# Nanobody design against a Rap1a/Tai family immunity protein

The target is a Rap1a/Tai family immunity protein from an unclassified Mesorhizobium.

Target sequence: MQIHAWRKSICLALMLSATPANSQNIVAFITGNDLNDFCMQSPIQVFGYLEGLVDGEVFEPQHYCLPEGVQIRQLKEVTCRFLQDHPESRQQPAPSLVRMSFRAAWPCP

Starting nanobody, numbered sequentially: EVQLVESGGGLVQTGDSLRLSCAASGSTSDFEKAAWFRQAPGKQRELVARVEGGGSFEYADFAKVRFTISRDTAKQTVYLQMSSLRPEDTAVYYCAVRFNFRAYWGQGTQVTVSS

A model of the two together, with the target as the first chain:
Amino acid sequence: MQIHAWRKSICLALMLSATPANSQNIVAFITGNDLNDFCMQSPIQVFGYLEGLVDGEVFEPQHYCLPEGVQIRQLKEVTCRFLQDHPESRQQPAPSLVRMSFRAAWPCP
Amino acid sequence: EVQLVESGGGLVQTGDSLRLSCAASGSTSDFEKAAWFRQAPGKQRELVARVEGGGSFEYADFAKVRFTISRDTAKQTVYLQMSSLRPEDTAVYYCAVRFNFRAYWGQGTQVTVSS
């Protein structure tokens, strides 16, 4: 019966389309608003976020120029103050705001 | 202050091997990550190989078979062993290392591969 073959074809098509372009589990960019909330409510998560961000882009083209001996606590304080001082920008992606905060605090030569 | 000194570049022929060295000095701790990049004339700088803090390695596709990155933490030195060199490998090779949250870059060493 063609019903059985049709159901097999649908199952294959559904499996091939199980990754639809609009999958909502998608990359949820944390924004400056999200990161600012962590600054106020969960500072330990800010440490982990910043460590991961810096670690992942350390060899990328120069986004910022961190001073020798800088501590993770300083990175967190610079980031969180920038976010507090710039509510008008918080809708932007958190990595962009972090990079701006680092460049503002430590201008590259 | 951290300084990097690259060495081992030069003029070689197609099929030759070279070992590049990058020695880090001026730090009280071991480097956490290291990488080699290269830049040919008129082209953008590109990754050749990277060693991650956990000891895993990453290679560009052109390097996966012919090049090997390694490190000697006792000497704070990173190496790039290049085999079966081709004219398209001609470039300035740069090492980069990470201490703490900061990257340090060497001045570059020229590698020229003639036919």
């Amino acid at each position: 019966m063609q019903i059985h073959a049709w159901r097999k074809s649908i199952c294959l098509a559904l499996m091939l389309s199980a990754t639809p372009a609009n999958s909502q589990n998608i990359v949820a960019f944390i924004t400056g608003n999200d990161l600012n909330d962590f600054c106020m409510q969960s500072p330990i998560q800010v440490f982990g976020y910043l460590e991961g961000l810096v670690d992942g882009e350390v060899f990328e083209p120069q986004h910022y120029c961190l001073p020798e001996g800088v501590q993770i606590r300083q990175l967190k304080e610079v980031t969180c103050r920038f976010l507090q001082d710039h509510p008008e920008s918080r809708q932007q992606p958190a990595p962009s705001l972090v990079r701006m905060s680092f460049r503002a605090a430590w201008p590259c030569p | 202050e951290v300084q990097l000194v690259e060495s081992g570049g030069g003029l070689v022929q197609t099929g030759d091997s070279l070992r590049l060295s990058c020695a880090a000095s001026g730090s009280t701790s071991d480097f956490e990550k290291a990488a080699w990049f290269r830049q040919a004339p008129g082209k953008q700088r590109e990754l050749v190989a990277r060693v991650e803090g956990g000891g895993s390695f990453e290679y560009a596709d052109f390097a996966k078979v012919r090049f090997t990155i390694s490190r000697d933490t006792a000497k704070q030195t990173v190496y790039l062993q290049m085999s079966s060199l081709r004219p398209e490998d001609t470039a300035v090779y740069y090492c980069a290392v990470r201490f703490n949250f900061r990257a340090y870059w060497g001045q570059g060493t020229q590698v020229t591969v003639s036919s």

All structures and binding effects here are computed and, however plausible, have not been measured.

## Candidate 1

The binder changes K to L at position 33, N to R at 100 and Y to W at 104. In CDR1, K33 salt-bridges and hydrogen-bonds to target D55 and lies against target F59. In CDR3, N100 hydrogen-bonds to target V70's backbone, while Y104 grazes target E68.

The predicted effect is negative, and no reliable pose emerges. Leucine cannot make lysine's polar bonds, which may contribute.

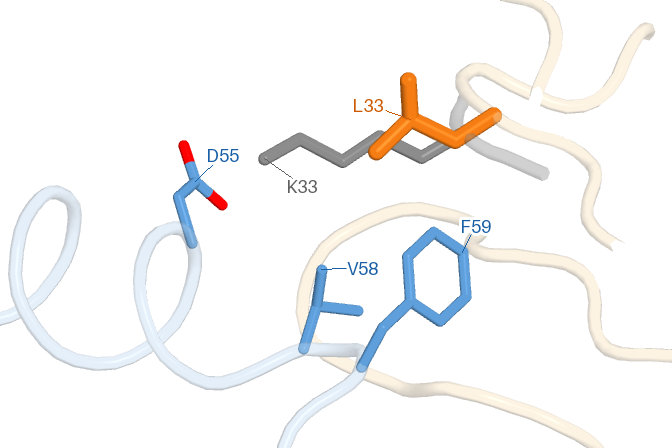
K to L at position 33 near target D55, V58 and F59, with the old side chain gray, the new one orange and the target blue. These views use one predicted model apiece and draw its polar contacts as dashes; the text counts only contacts that most of the models share.

## Candidate 2

The substitutions are E to R at position 52, R to A at 98 and F to L at 101. E52 in CDR2 has no lasting contact. R98 salt-bridges to target D55 and packs against V58 and F59, while F101 covers target V54, V70, I72 and L75.

This candidate is more likely to bind, by the model, and becomes the current lead. A98 keeps target V58 and F59, L101 keeps only V54, R52 finds no steady partner, and N100 loses its hydrogen bond. These losses leave the gain unexplained.

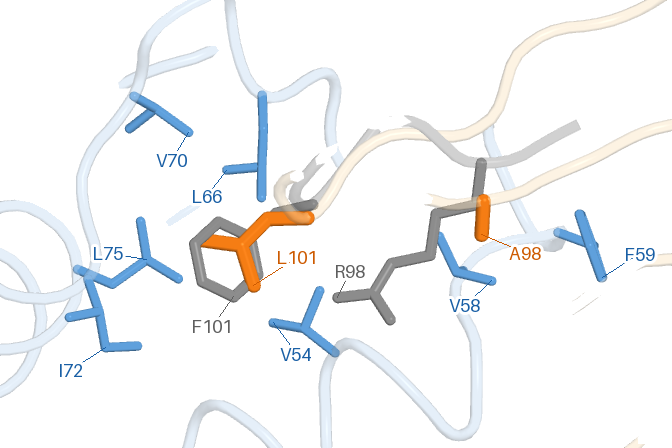
F to L at position 101 and R to A at 98, with target V54, V58 and F59.

## Candidate 3

This candidate changes K to M at position 33, A to Y at 98 and R to M at 102. K33 rests against target D55 and F59, and A98 against V58 and F59. R102 lines the target's L66–E68 loop, with a backbone hydrogen bond and a salt bridge to E68.

The predicted effect is strongly negative, with no dependable pose. Removing two positive charges beside acidic target residues could be responsible, as could tyrosine's bulk.

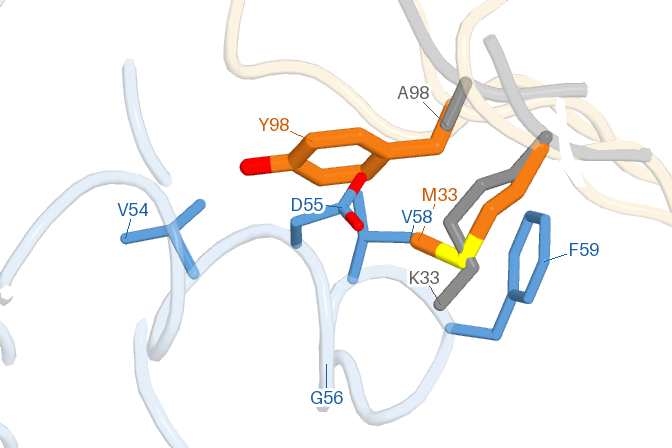
K to M at position 33 and A to Y at 98, overlaid on the earlier pose near target D55, V58 and F59.

## Candidate 4

CDR3 takes A to L at both positions 96 and 98, and L to T at 101. Both alanines contact target F59, A98 also meets V58, and L101 touches V54.

By the model, binding is much less likely, and the binder cannot be placed with confidence. Two leucines may crowd target F59, while threonine offers less nonpolar surface.

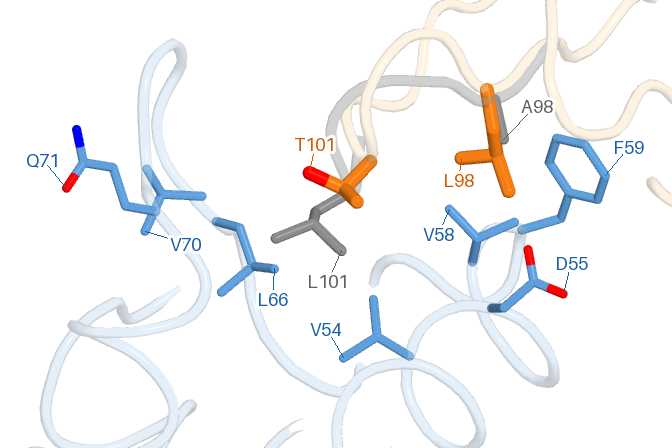
L to T at position 101 and A to L at 98, overlaid on the earlier pose near target V54, V58 and F59.

## Candidate 5

Next come A to L at position 35, L to V at 101 and A to F at 103. A35 and A103 flank target F59, with A103 also against V58, and L101 meets target V54.

The prediction is strongly negative and gives no trustworthy pose. The larger side chains probably fill space that target F59 needs.

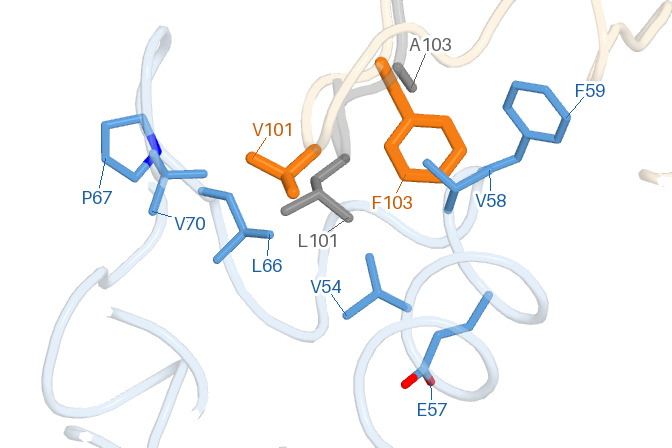
L to V at position 101 and A to F at 103, overlaid on the earlier pose near target V54, V58 and F59.

## Candidate 6

The binder changes A to L at position 34, A to E at 35 and R to L at 50. A35 packs against target F59, which A34 only brushes. R50 in CDR2 grazes target G56.

It is less likely to bind, by the model, and its placement is uncertain. A carboxylate would plausibly be a poor neighbor for target F59's ring.

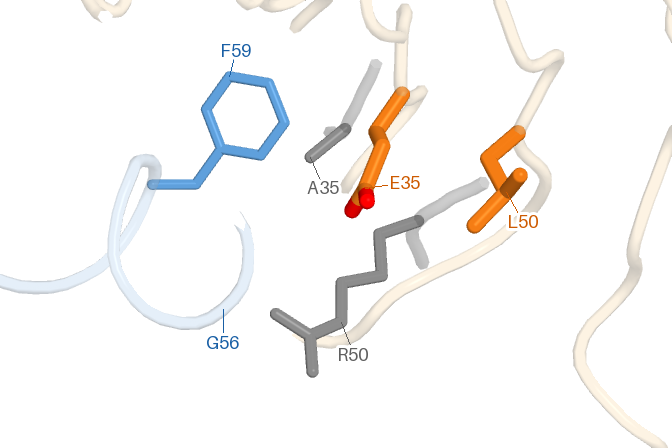
A to E at position 35 and R to L at 50, with target G56 and F59.

## Candidate 7

Here A to L at position 34 accompanies R to M at 50 and A to G at 98. A34 and R50 lightly touch target F59 and G56 respectively, and A98 contacts V58 and F59.

The predicted effect is about neutral, so the current lead stays. M50 gains packing with target F59, while G98 only skims it and L34 has no steady contact. The gain and losses may cancel.

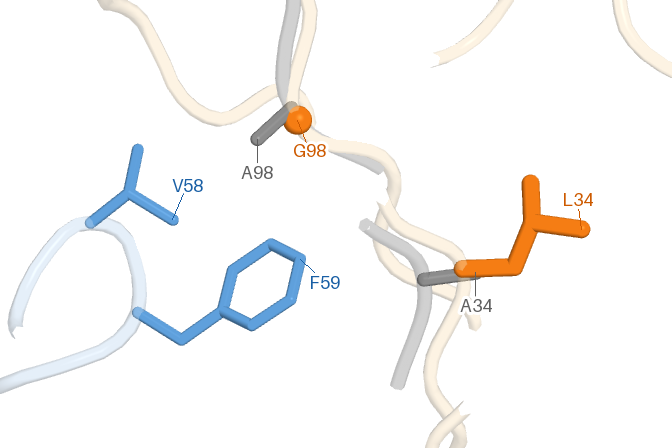
A to G at position 98 and A to L at 34, with target V58 and F59.

## Candidate 8

The substitutions are A to M at position 96, L to Y at 101 and A to L at 103. A96 meets target F59, L101 meets V54, and A103 meets V58 and F59.

The model makes binding far less likely and settles on no convincing pose. Crowding around target F59 is again plausible, so tyrosine's own effect is unclear.

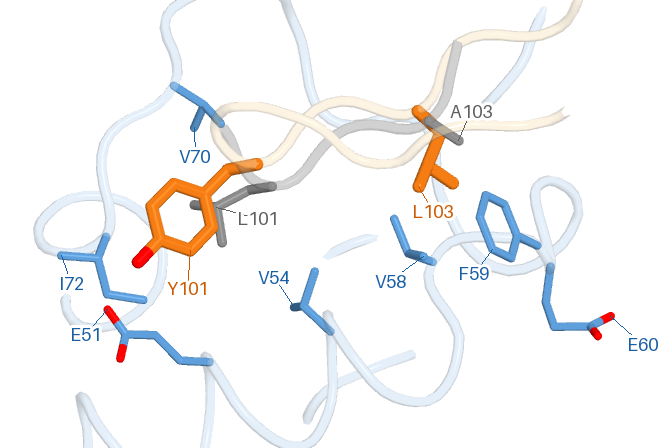
L to Y at position 101 and A to L at 103, overlaid on the earlier pose near target V54, V58 and F59.

## Candidate 9

This candidate pairs A to V at position 34 with L to F at 101. A34 brushes target F59, and L101 packs only against target V54.

The predicted effect is positive, making this the current lead. The restored F101 spans target E51, V54, V70, I72 and L75, while V34 remains peripheral. R50 gains contact with target F59 as K33 loses it, and R102 loses its salt bridge. The broad ring probably suits this mostly nonpolar patch, though neither substitution is isolated.

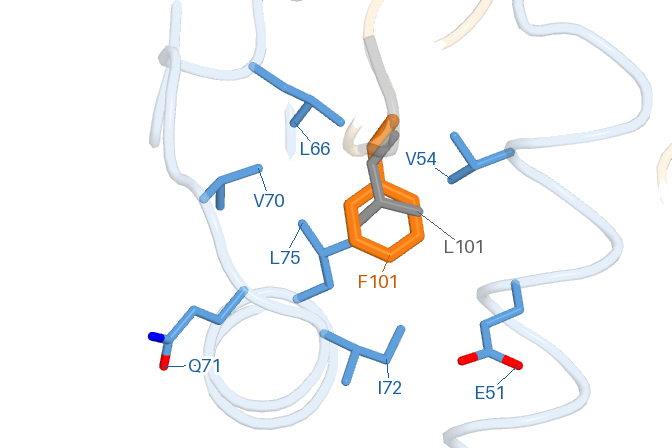
L to F at position 101, with target E51, V54, V70, I72 and L75.

## Candidate 10

The binder changes K to N at position 33, A to G at 98 and N to R at 100. K33 salt-bridges to target D55, A98 contacts V58 and F59, and N100 grazes V70.

Binding is more likely, by the model, and all three carry forward into the current lead. N33 hydrogen-bonds to target D55's backbone and packs against F59, and R50 gains a hydrogen bond to target G56's backbone. G98 and R100 make only faint contacts. Smaller residues at 33 and 98 may let the binder settle into these bonds.

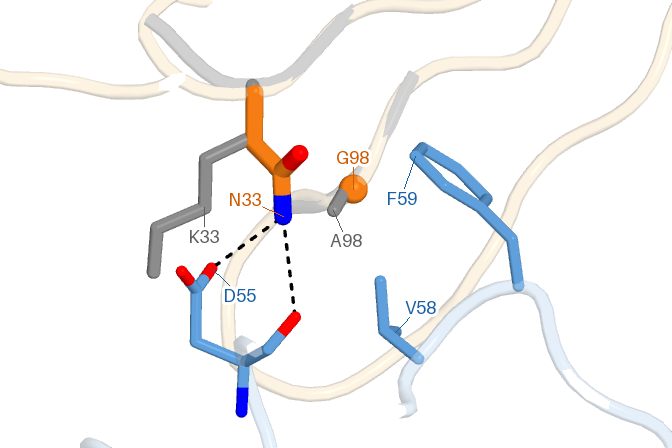
K to N at position 33 and A to G at 98 near target D55, V58 and F59, with the old binder overlaid on the new pose.

## Candidate 11

CDR3 takes G to A at position 98 and F to L at 101. G98 skims target V58 and F59, and F101 covers the patch around target V54.

The predicted effect is negative. A98 packs against target V58 and F59, and L101 keeps the patch except E51. R50 and R52 gain salt bridges to target D55, but N33 loses F59 and R50 loses its bond to G56. Close fit may matter more here than charge pairing.

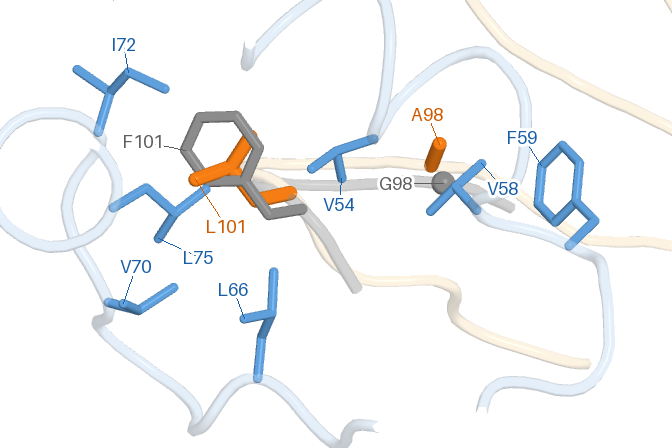
F to L at position 101 and G to A at 98, with target V54, V58, F59 and I72.

## Candidate 12

The substitutions are G to R at position 98, R to L at 100 and F to K at 101. G98 lightly touches target V58 and F59, R100 grazes V70, and F101 fills the nonpolar patch.

This candidate is much less likely to bind, by the model, and lacks a reliable pose. Charged lysine probably suits the patch poorly, whereas the starting design accommodated R98.

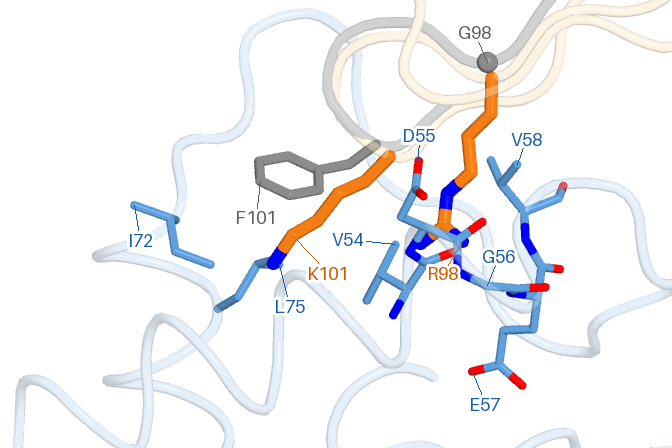
F to K at position 101 and G to R at 98, overlaid on the earlier pose near target V54, D55 and I72.

## Candidate 13

Here V to L at position 97 accompanies F to D at 101. V97 brushes target F59, and F101 contacts target E51, V54, V70, I72 and L75.

The predicted effect is strongly negative. L97 still only brushes target F59, but D101 leaves the patch for target L66, and R102 loses target P67. A short acid is probably unwelcome among nonpolar residues and near target E51.

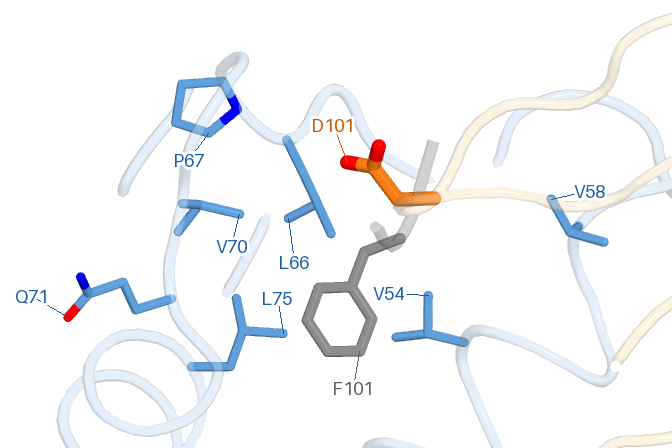
F to D at position 101, with target V54, L66, V70 and L75.

## Candidate 14

The binder changes G to F at position 98, A to Q at 103 and Y to G at 104. A103 packs against target V58 and F59, G98 skims both, and Y104 grazes target E68.

Modelled binding becomes far less likely, with no credible pose. The added bulk at 98 and 103 may obstruct target V58 and F59.

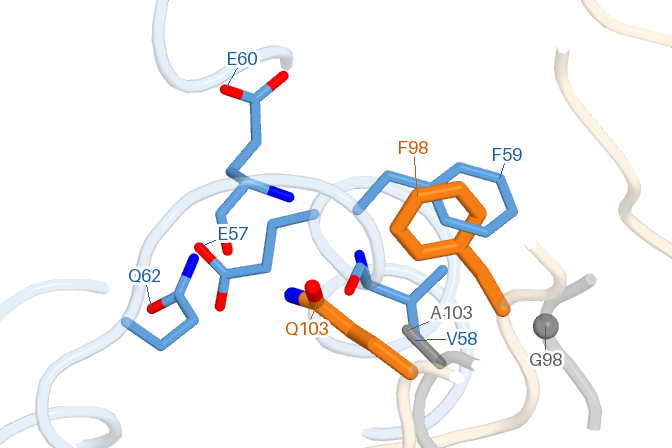
A to Q at position 103 and G to F at 98, overlaid on the earlier pose near target V58 and F59.

## Candidate 15

This candidate has R to H at position 50, A to F at 96 and V to L at 97. R50 hydrogen-bonds to the backbone of target D55 and G56. R50 and A96 both pack against target F59, which V97 brushes.

The prediction is strongly negative, and the pose is unresolved. Histidine may be too short for arginine's bonds, and F96 may compete with target F59 for room.

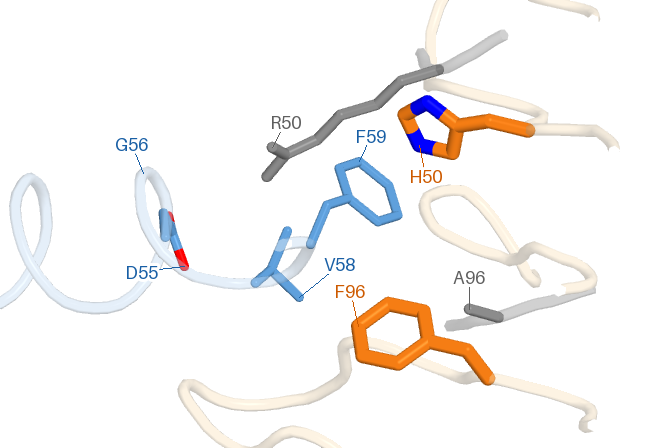
R to H at position 50 and A to F at 96, with target D55, G56 and F59.

## Candidate 16

CDR3 takes A to Y at position 96, F to R at 101 and A to G at 103. Both alanines contact target F59, A103 also meets V58, and F101 covers the V54 patch.

By the model, it is much less likely to bind, and no firm pose appears. Bulk at 96, charge at 101 and the lost methyl at 103 could each contribute.

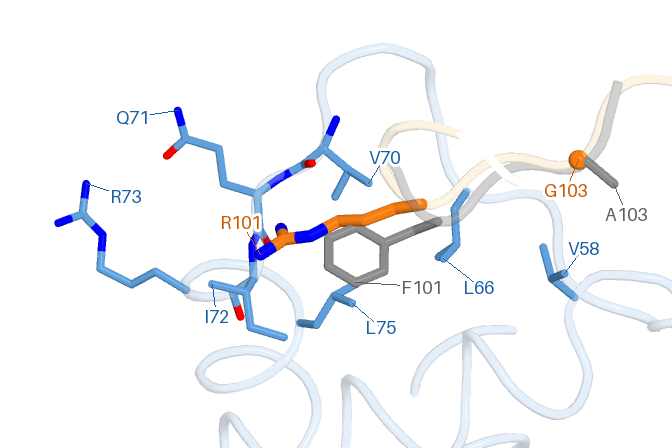
F to R at position 101 and A to G at 103, overlaid on the earlier pose near target V58, V70 and I72.

## Candidate 17

The substitutions are N to F at position 33, V to I at 97 and G to A at 98. N33 hydrogen-bonds to target D55's backbone and contacts F59. V97 brushes target F59, and G98 skims V58 and F59.

The predicted effect is strongly negative. F33 packs against target D55 and F59 without the hydrogen bond, A98 contacts V58 and F59, and I97 stays peripheral. R50 loses both backbone bonds, suggesting that added bulk displaces this polar network.

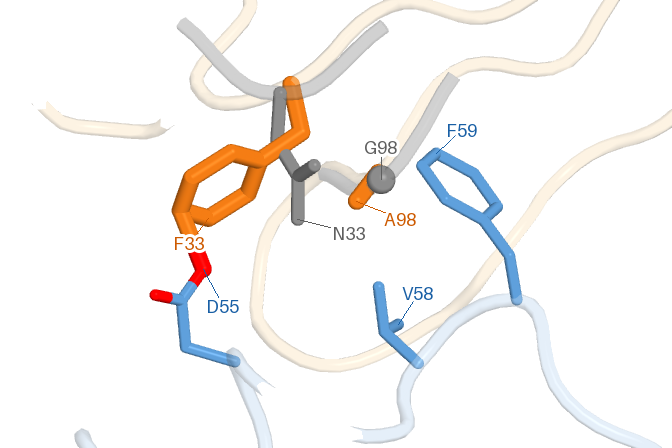
N to F at position 33 and G to A at 98, with target D55, V58 and F59.

## What the predictions favor

Candidate 10 is the best overall, differing from the start by N33, V34, R52, G98 and R100. The model rates it far more likely to bind than the start, with moderate confidence in the interface.

Final sequence: EVQLVESGGGLVQTGDSLRLSCAASGSTSDFENVAWFRQAPGKQRELVARVRGGGSFEYADFAKVRFTISRDTAKQTVYLQMSSLRPEDTAVYYCAVGFRFRAYWGQGTQVTVSS

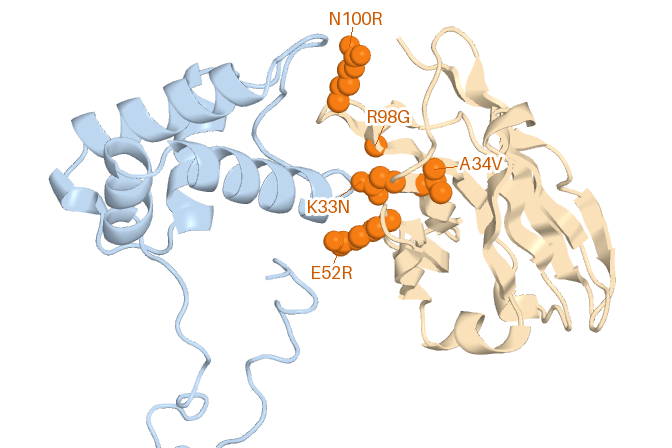
The final complex, with the target pale blue, the binder pale orange and side chains that differ from the start as orange spheres.

The predictions favor a roomy, nonpolar cradle for target F59: small binder residues A35, A96, G98 and A103, alongside the untested framework aromatics F37 and W105. Phenylalanine at binder position 101 appears to suit target V54, V70, I72 and L75. At the edges, binder N33 and R50 donate hydrogen bonds to the backbone of target D55 and G56, and R102 to that of L66.

Because substitutions come in groups, individual effects remain inferences. The predictions argue against enlarging binder positions 35, 96 or 103, placing large hydrophobic residues at 33 or 98, putting charge at 101, or trading backbone hydrogen bonds for salt bridges.